Designing a minibinder against a TfoX N-terminal domain

The surface that the binder covers is made of strands and neighbouring loops, where phenylalanines and other nonpolar side chains lie among charged and polar groups. It belongs to a bacterial TfoX N-terminal domain-containing protein. The binder has 94 residues and meets this surface mainly through its helix 3, with further contacts from helices 4 and 5 and the loop between them.

Target sequence: MPAKHDGFKDFVLDQLSDMSGVRCRAMFGGHGLYRGTAFFGIIHKGRLYFKVTPRTVARYKNHGMAPFRPNAKQTLSSFYEVPVEIIEDAEQVIDWAVASVPR

Starting binder: HLSDEEIEELAASLVELFKKDKEARREFRSRVRRALESSPNATPDEISTIMDELKLLFNAIDIYVGGESEEYDISEESLRENFAEILRGILALV

Co-folded model of the target and the binder:
Amino acid sequence: MPAKHDGFKDFVLDQLSDMSGVRCRAMFGGHGLYRGTAFFGIIHKGRLYFKVTPRTVARYKNHGMAPFRPNAKQTLSSFYEVPVEIIEDAEQVIDWAVASVPR
Amino acid sequence: HLSDEEIEELAASLVELFKKDKEARREFRSRVRRALESSPNATPDEISTIMDELKLLFNAIDIYVGGESEEYDISEESLRENFAEILRGILALV
Repeated sequence: MPAKHDGFKDFVLDQLSDMSGVRCRAMFGGHGLYRGTAFFGIIHKGRLYFKVTPRTVARYKNHGMAPFRPNAKQTLSSFYEVPVEIIEDAEQVIDWAVASVPR
Repeated sequence: HLSDEEIEELAASLVELFKKDKEARREFRSRVRRALESSPNATPDEISTIMDELKLLFNAIDIYVGGESEEYDISEESLRENFAEILRGILALV
């Protein structure tokens, strides 16, 4: 349940609370999400992005999601926006997050 | 062995360089990748993490230099602090 800009990070972390080993670090105008040493997610300006692989990127595209664009000139194509309907379902957002962490 | 102070000073110096020299950014990232790939201590996933973190750093520097830092809540101190943490991660793996 995000409040203005301060609440979205807290909401995402709460949705991921059953995923063991998640750490959040403030960085570069947003937050990075880690599991151990694996950097798997970005929270930036009220949106959530997960690292994708060739095996996982299709489901993001099928939901109409696009790569992370931290500004008008740059695209980080290894991270895609997580659909809001996934974020709002803790079981699904955890499933997508675990798929973003290398084995 | 670099002390925490030496790492922080290195981060600050490199941020200043990267503000004005995009070729230095590419060279630094390339040298870090090679060092990590040559290290027995770094897994491919750890290398990928550091490469992504460096891309985020360079993007944040561009936002800061471009005058959009207030919109994105990026300060020079945060650039230095975040990069010092990335450097600590690199040094632990090489």

All structures and binding outcomes here are computational estimates, and none has been measured. Each candidate is made from the parent, the best design so far, and compared with it. Substituted residues always belong to the binder.

1. Leu57 in helix 3 rests against target Phe28, while Asp73 in the loop only grazes target Gly29. What follows from combining p.Leu57Val and p.Asp73Glu? Result: A predicted loss, and the parent stays. Val57 still touches Phe28 and Glu73 reaches target Lys4, but hydrogen bonds disappear between binder Thr49 and the target backbone, and between binder Asp62 and target Gln74. Helix 3 may sit less well, though either substitution could be responsible.

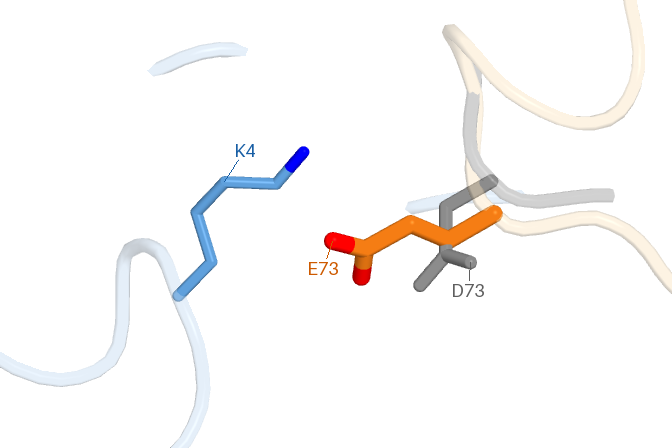
The p.Asp73Glu site with target Lys4, showing the old side chain in gray, the new one in orange and the target in blue. The close-ups each come from a single predicted structure, whose polar contacts are dashed; the description keeps to bonds found in a majority of the models.

2. Asp45, in helix 3, lies against target Pro102. How does p.Asp45Gln fare? Result: The modelled interface improves, and this candidate becomes the parent. Gln45 settles against target Thr37 and Ala38, hydrogen bonding to Thr37 and to the backbone of Ala38. Glutamine is longer than aspartate and can donate hydrogen bonds as well as accept them, which probably suits these uncharged polar partners.

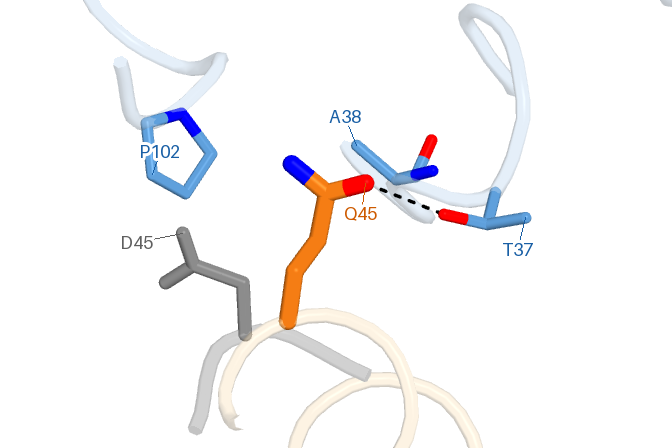
The p.Asp45Gln site with target Thr37, Ala38 and Pro102.

3. One turn along the helix, Ser48 hydrogen bonds to target Lys51. What does p.Ser48Trp do? Result: It is predicted to destabilize the complex, so serine is kept. Trp48 touches target Pro102 but gives up the bond to Lys51. The added nonpolar contact apparently does not repay the loss of a small, well-placed hydroxyl.

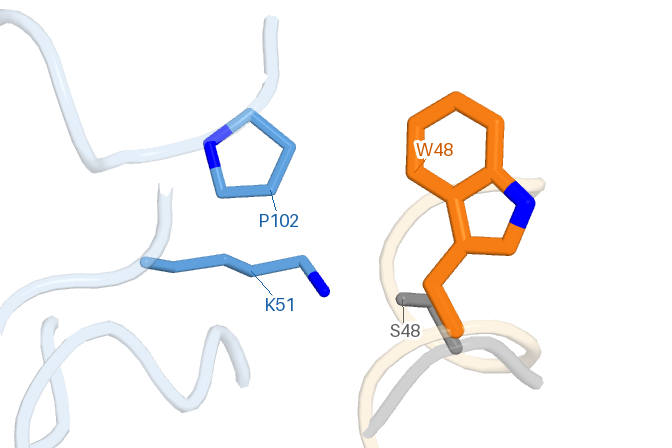
The p.Ser48Trp site with target Lys51 and Pro102.

4. Leu56 in helix 3 nestles among target Phe28, Phe39, Ile42 and Leu76. Asn82 in helix 5 touches target Met27 and Phe28 and hydrogen bonds to the Phe28 backbone. What happens with p.Leu56Phe and p.Asn82Trp together? Result: A large predicted loss, and neither is kept. Phe56 exchanges Phe39 and Ile42 for target Met27 and Phe68, while Trp82 retains its neighbours without the hydrogen bond. Altered packing and the missing bond are both plausible causes, which this pair cannot separate.

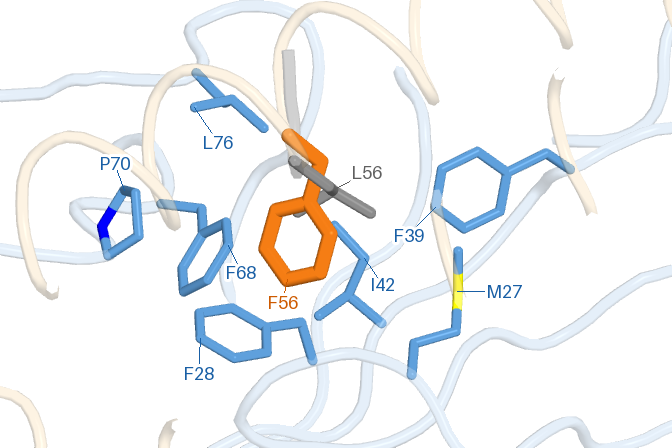
The p.Leu56Phe site with target Met27, Phe28, Phe39, Ile42, Phe68 and Leu76.

5. The parent still has Asn82 bonded to the backbone of target Phe28. What does p.Asn82Trp do alone? Result: The modelled interface deteriorates sharply, and asparagine stays. Trp82 touches target Met27 and Phe28, but the backbone bond is gone and binder Ile86 loses contact with Phe28. The site seems to need a compact polar group. Since this substitution suffices for a large loss, the separate effect of p.Leu56Phe remains unknown.

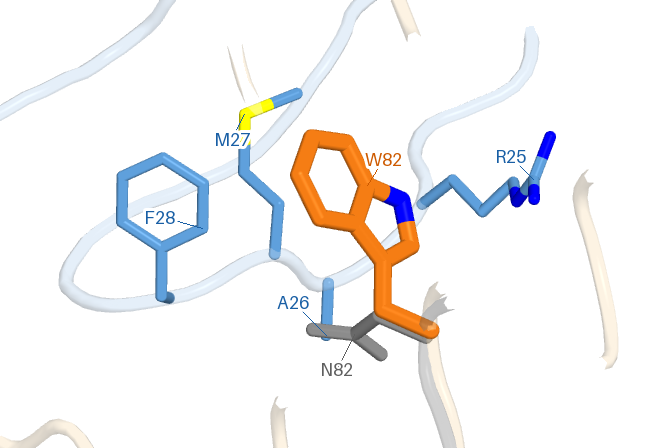
The p.Asn82Trp site with target Arg25, Ala26, Met27 and Phe28.

6. Ile63 in helix 3 leans on target Asn71. How does the exchange of isomers in p.Ile63Leu turn out? Result: It brings a predicted loss and is dropped. Leu63 only brushes target Pro70 and Asn71, and binder Glu46 loses its contact with target Thr37. The two side chains are equal in size, so the position of the branch probably matters to the fit.

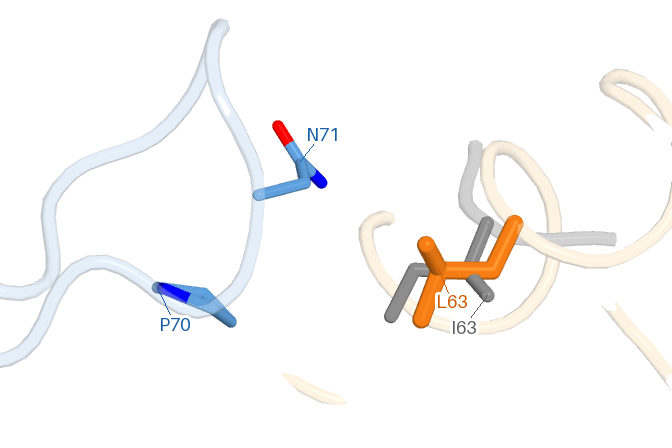
The p.Ile63Leu site with target Pro70 and Asn71.

7. Thr49 in helix 3 touches target Phe39 and hydrogen bonds to the target backbone at Thr37 and Phe39, as binder Asn82 does at target Phe28. What comes of p.Thr49Tyr with p.Asn82Met? Result: The pair is predicted to destabilize the complex severely, leaving the parent in place. The binder cannot be positioned reliably, so there are no new contacts to interpret. Removing small backbone-binding groups at both sites is a possible cause.

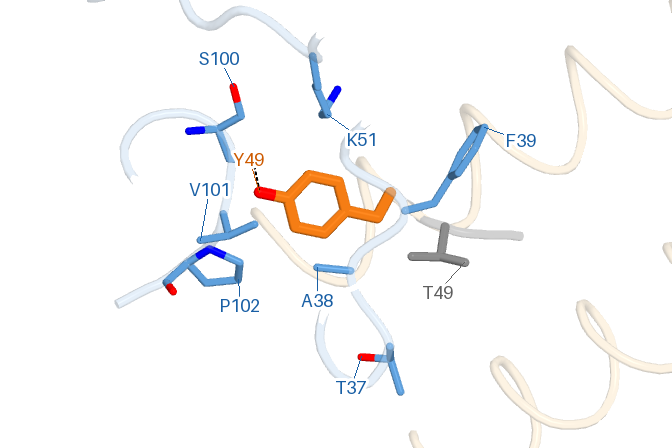
The p.Thr49Tyr site with target Thr37, Ala38, Phe39, Lys51 and Ser100 to Pro102.

8. Glu53 in helix 3 forms a salt bridge with target Arg25 and a hydrogen bond with target Tyr34. Ile74 in the binder's loop touches target Phe28. How do p.Glu53Phe and p.Ile74Tyr affect the complex? Result: The predicted loss is large, and both are discarded. Phe53 lies against target Met27 and Phe39 without glutamate's polar bonds, and Tyr74 finds no lasting contact. Either change could account for the outcome.

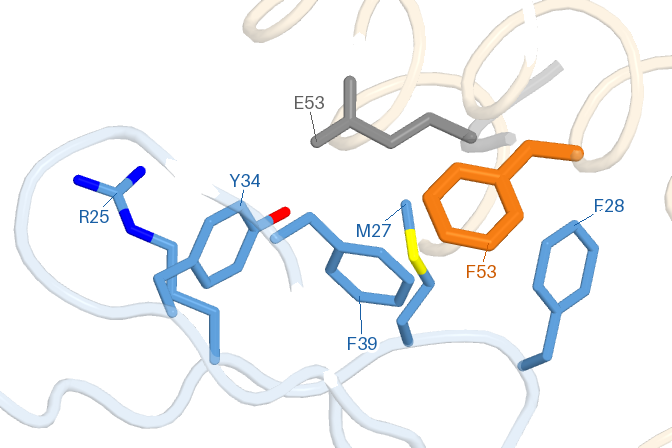
The p.Glu53Phe site with target Arg25, Met27, Phe28, Tyr34 and Phe39.

9. Glu46 in helix 3 touches target Thr37, and Glu53 engages target Arg25 and Tyr34. What is the effect of p.Glu46Thr with p.Glu53Ile? Result: The modelled interface deteriorates greatly, and the parent stands. Thr46 hardly reaches the target, and Ile53 touches only target Phe39. Binder Glu85 takes up a salt bridge with Arg25, apparently too little to offset the losses, which include the bond from binder Ser48 to target Lys51.

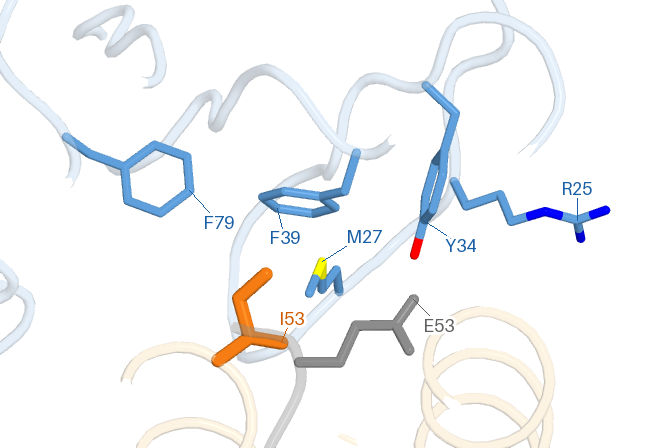
The p.Glu53Ile site with target Arg25, Met27, Tyr34, Phe39 and Phe79.

10. Asn59 in helix 3 touches target Pro70 and Gln74 and hydrogen bonds to the latter. What does p.Asn59Leu bring? Result: Predicted binding is essentially unchanged, and the parent is retained. Leu59 keeps both neighbours without the hydrogen bond, while binder Tyr72 gains a bond to the Pro70 backbone. The amide at position 59 seems dispensable, or its loss is compensated.

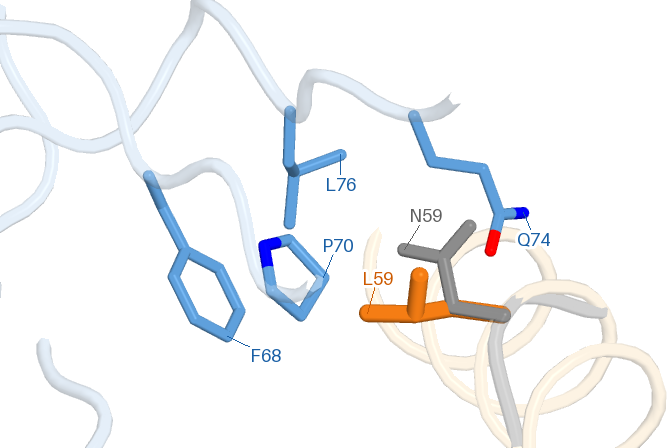
The p.Asn59Leu site with target Phe68, Pro70, Gln74 and Leu76.

11. Glu53 offers a carboxylate to target Arg25 and Tyr34, and methionine is similarly long and flexible but uncharged. How does p.Glu53Met fare alone? Result: A large predicted loss, so glutamate remains. Met53 touches target Phe39, the polar bonds vanish, and the binder shifts on the target. With no other substitution involved, this suggests that the carboxylate helps hold helix 3 in position.

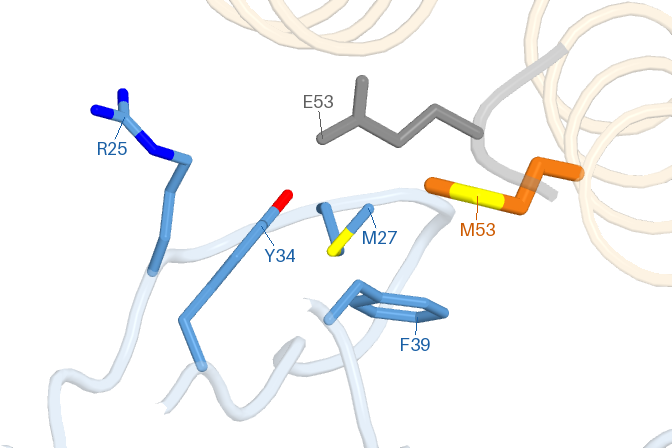
The p.Glu53Met site with target Arg25, Met27, Tyr34 and Phe39.

12. Asp62 in helix 3 hydrogen bonds to target Gln74, and Asp73 in the loop scarcely meets target Gly29. What follows from p.Asp62Asn with p.Asp73Gly? Result: The pair is predicted to stabilize the complex and passes into the new parent. Asn62 both bonds to and rests against Gln74, while Gly73 remains marginal. Binder Asn59 now bonds to Gln74 through its backbone, and binder Glu68 gains a hydrogen bond to target Asn71. Reduced negative charge or a freer loop may help, but neither substitution can be credited separately.

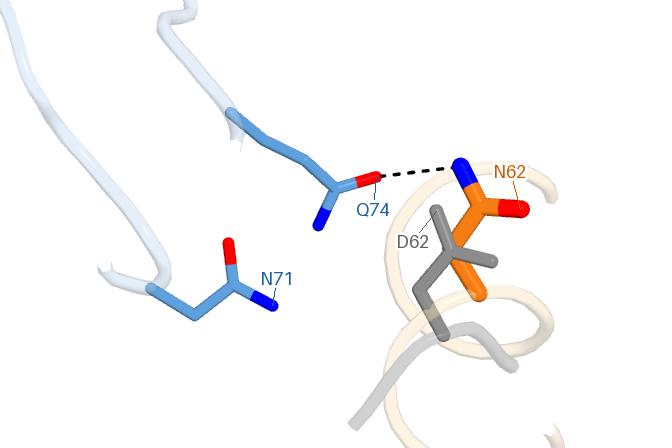
The p.Asp62Asn site with target Asn71 and Gln74.

13. In this parent, Glu53 still pairs with target Arg25 and Tyr34. What does p.Glu53Leu do? Result: The modelled interface deteriorates steeply, and the substitution is dropped. Leu53 touches target Phe39, the binder changes position, and its Gln45 and Thr49 lose hydrogen bonds to target Thr37. As with methionine, nonpolar contact seems unable to replace the charged anchor.

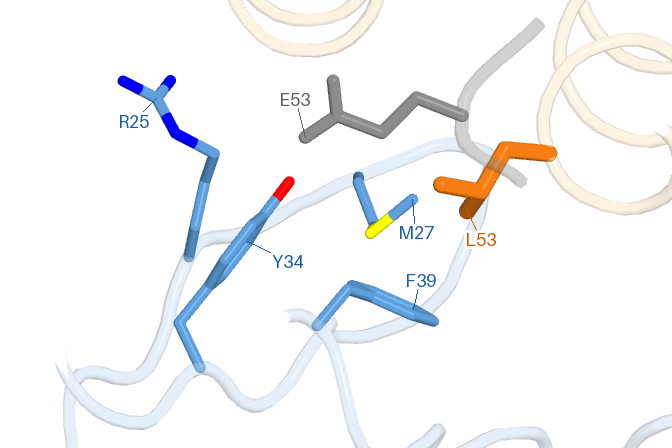
The p.Glu53Leu site with target Arg25, Met27, Tyr34 and Phe39.

14. Thr49 bonds to the backbone of target Thr37 and Phe39. Asn59 touches target Pro70, Gln74 and Leu76, with its own backbone bonded to Gln74. How do p.Thr49Ser and p.Asn59Met turn out together? Result: A predicted gain makes this candidate the parent. Ser49 keeps the bond to Phe39, while binder Gln45 and Glu46 make new hydrogen bonds to Thr37, and binder Asp52 bonds to target Ser78. Met59 preserves asparagine's contacts. Serine may let the helix settle, or methionine may better suit the proline and leucine beside it; their shares are unresolved.

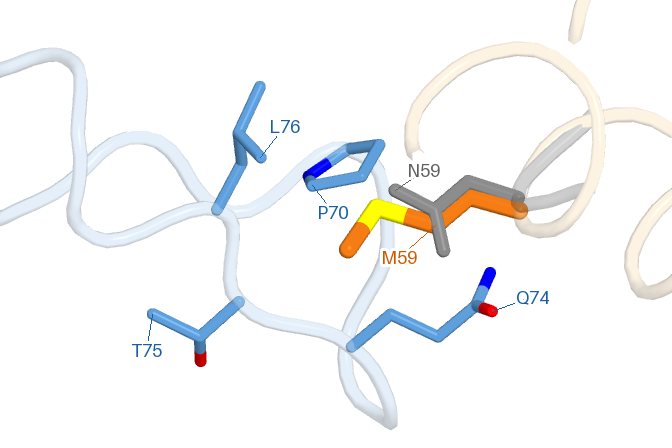
The p.Asn59Met site with target Pro70, Gln74, Thr75 and Leu76.

15. Gln45 now bonds to the side chain and backbone of target Thr37 and touches target Ala38 and Pro102, while Ser49 bonds to the backbone of target Phe39. What happens with p.Gln45Glu and the reversion p.Ser49Thr? Result: They are predicted to destabilize the complex, and neither is adopted. Glu45 bonds to Thr37 and the Ala38 backbone, and Thr49 regains the Thr37 backbone. These local contacts do not explain the loss, though hydrogen bonds lost from binder Glu46 to Thr37 and from binder Asn62 to target Gln74 may contribute.

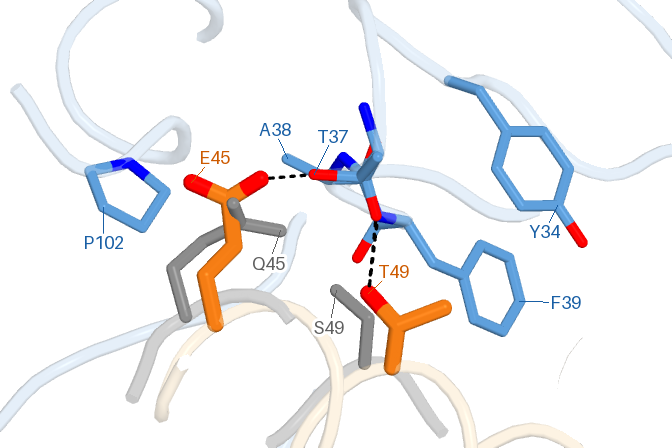
The p.Gln45Glu and p.Ser49Thr sites with target Tyr34, Thr37, Ala38, Phe39 and Pro102.

16. Ser49 and Asn82 hydrogen bond to the target backbone at Phe39 and Phe28, respectively. What comes of p.Ser49Tyr with p.Asn82Phe? Result: A heavy predicted loss leaves the parent unchanged. Tyr49 touches target Ala38, Phe39, Lys51 and Pro102 and bonds to the backbone of target Ser100, while Phe82 meets target Met27 and Phe28. Both original backbone bonds are lost, as are those from binder Gln45 to target Thr37. The rings probably displace polar contacts worth more than the packing they add.

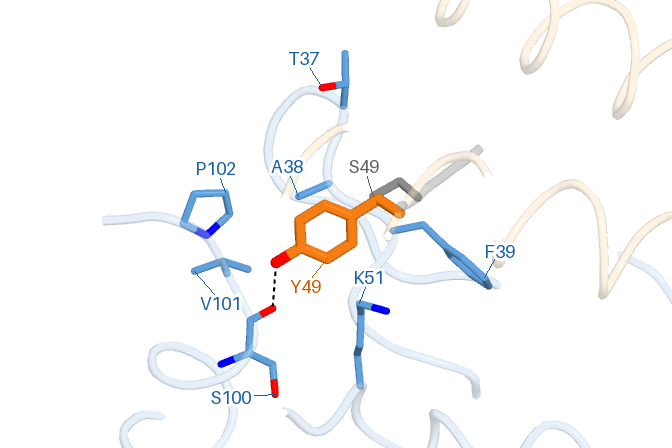
The p.Ser49Tyr site with target Thr37, Ala38, Phe39, Lys51 and Ser100 to Pro102.

17. Binder Ile63 touches target Asn71, and binder Ile74 touches target Phe28. What is the effect of p.Ile63Tyr with p.Ile74Met? Result: The modelled interface deteriorates, so both isoleucines stay. Tyr63 contacts target Pro70 and Asn71 and bonds to the Pro70 backbone, and Met74 keeps Phe28. However, binder Glu68 and Tyr72 let go of Asn71, and binder Met59 loses its bond to target Gln74. The new hydrogen bond may come at the expense of the surrounding contacts, though neither substitution is tested alone.

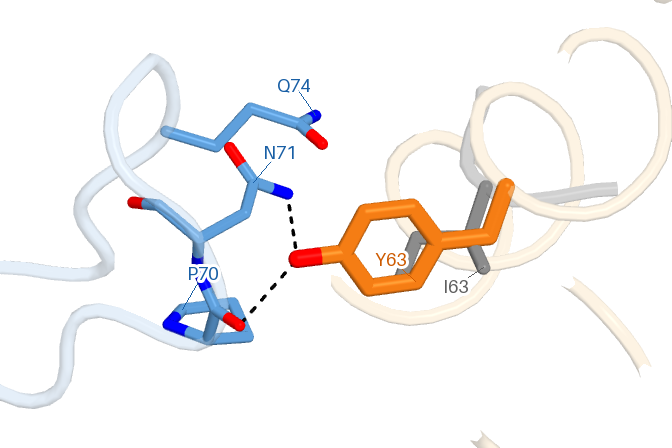
The p.Ile63Tyr site with target Pro70, Asn71 and Gln74.

The best design overall is candidate 14, which carries p.Asp45Gln, p.Thr49Ser, p.Asn59Met, p.Asp62Asn and p.Asp73Gly. It shows a large predicted gain over the starting binder, and its interface is modelled with confidence.

Final binder: HLSDEEIEELAASLVELFKKDKEARREFRSRVRRALESSPNATPQEISSIMDELKLLFMAINIYVGGESEEYGISEESLRENFAEILRGILALV

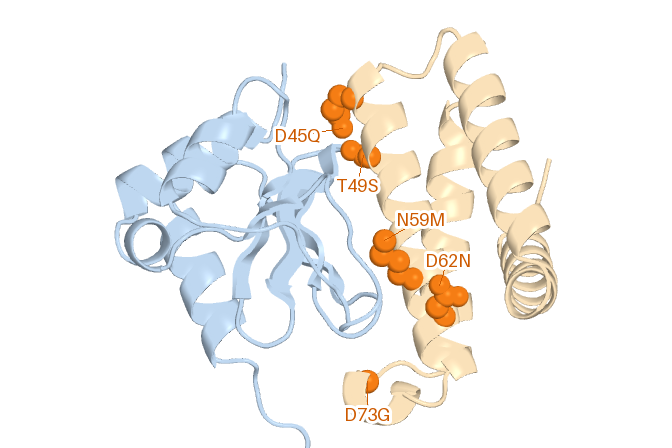
The whole final complex, with the target in pale blue, the binder in pale orange and side chains that differ from the start as orange spheres.

Against this target, the predictions favor a nonpolar centre held in place by well-fitted polar groups. Binder Leu56 sits among target Phe28, Phe39, Ile42 and Leu76, and binder Leu57, Ala60, Ile74, Leu79 and Ile86 gather around Phe28. The clearest preferences in the binder are for glutamate at 53, facing target Arg25 and Tyr34, and asparagine at 82, reaching the Phe28 backbone.

Along helix 3, the predictions also favor glutamine at 45 beside target Thr37, serine at 48 joining binder Asp52 at target Lys51, and isoleucine at 63 against target Asn71. Position 59 accepts a nonpolar side chain. A small hydroxyl-bearing residue at 49, an amide at 62 and glycine at 73 are supported only by paired substitutions. The changes to avoid are nonpolar replacements at 53 and bulky rings at 48, 82 and probably 49, where added packing is not predicted to make up for lost polar bonds.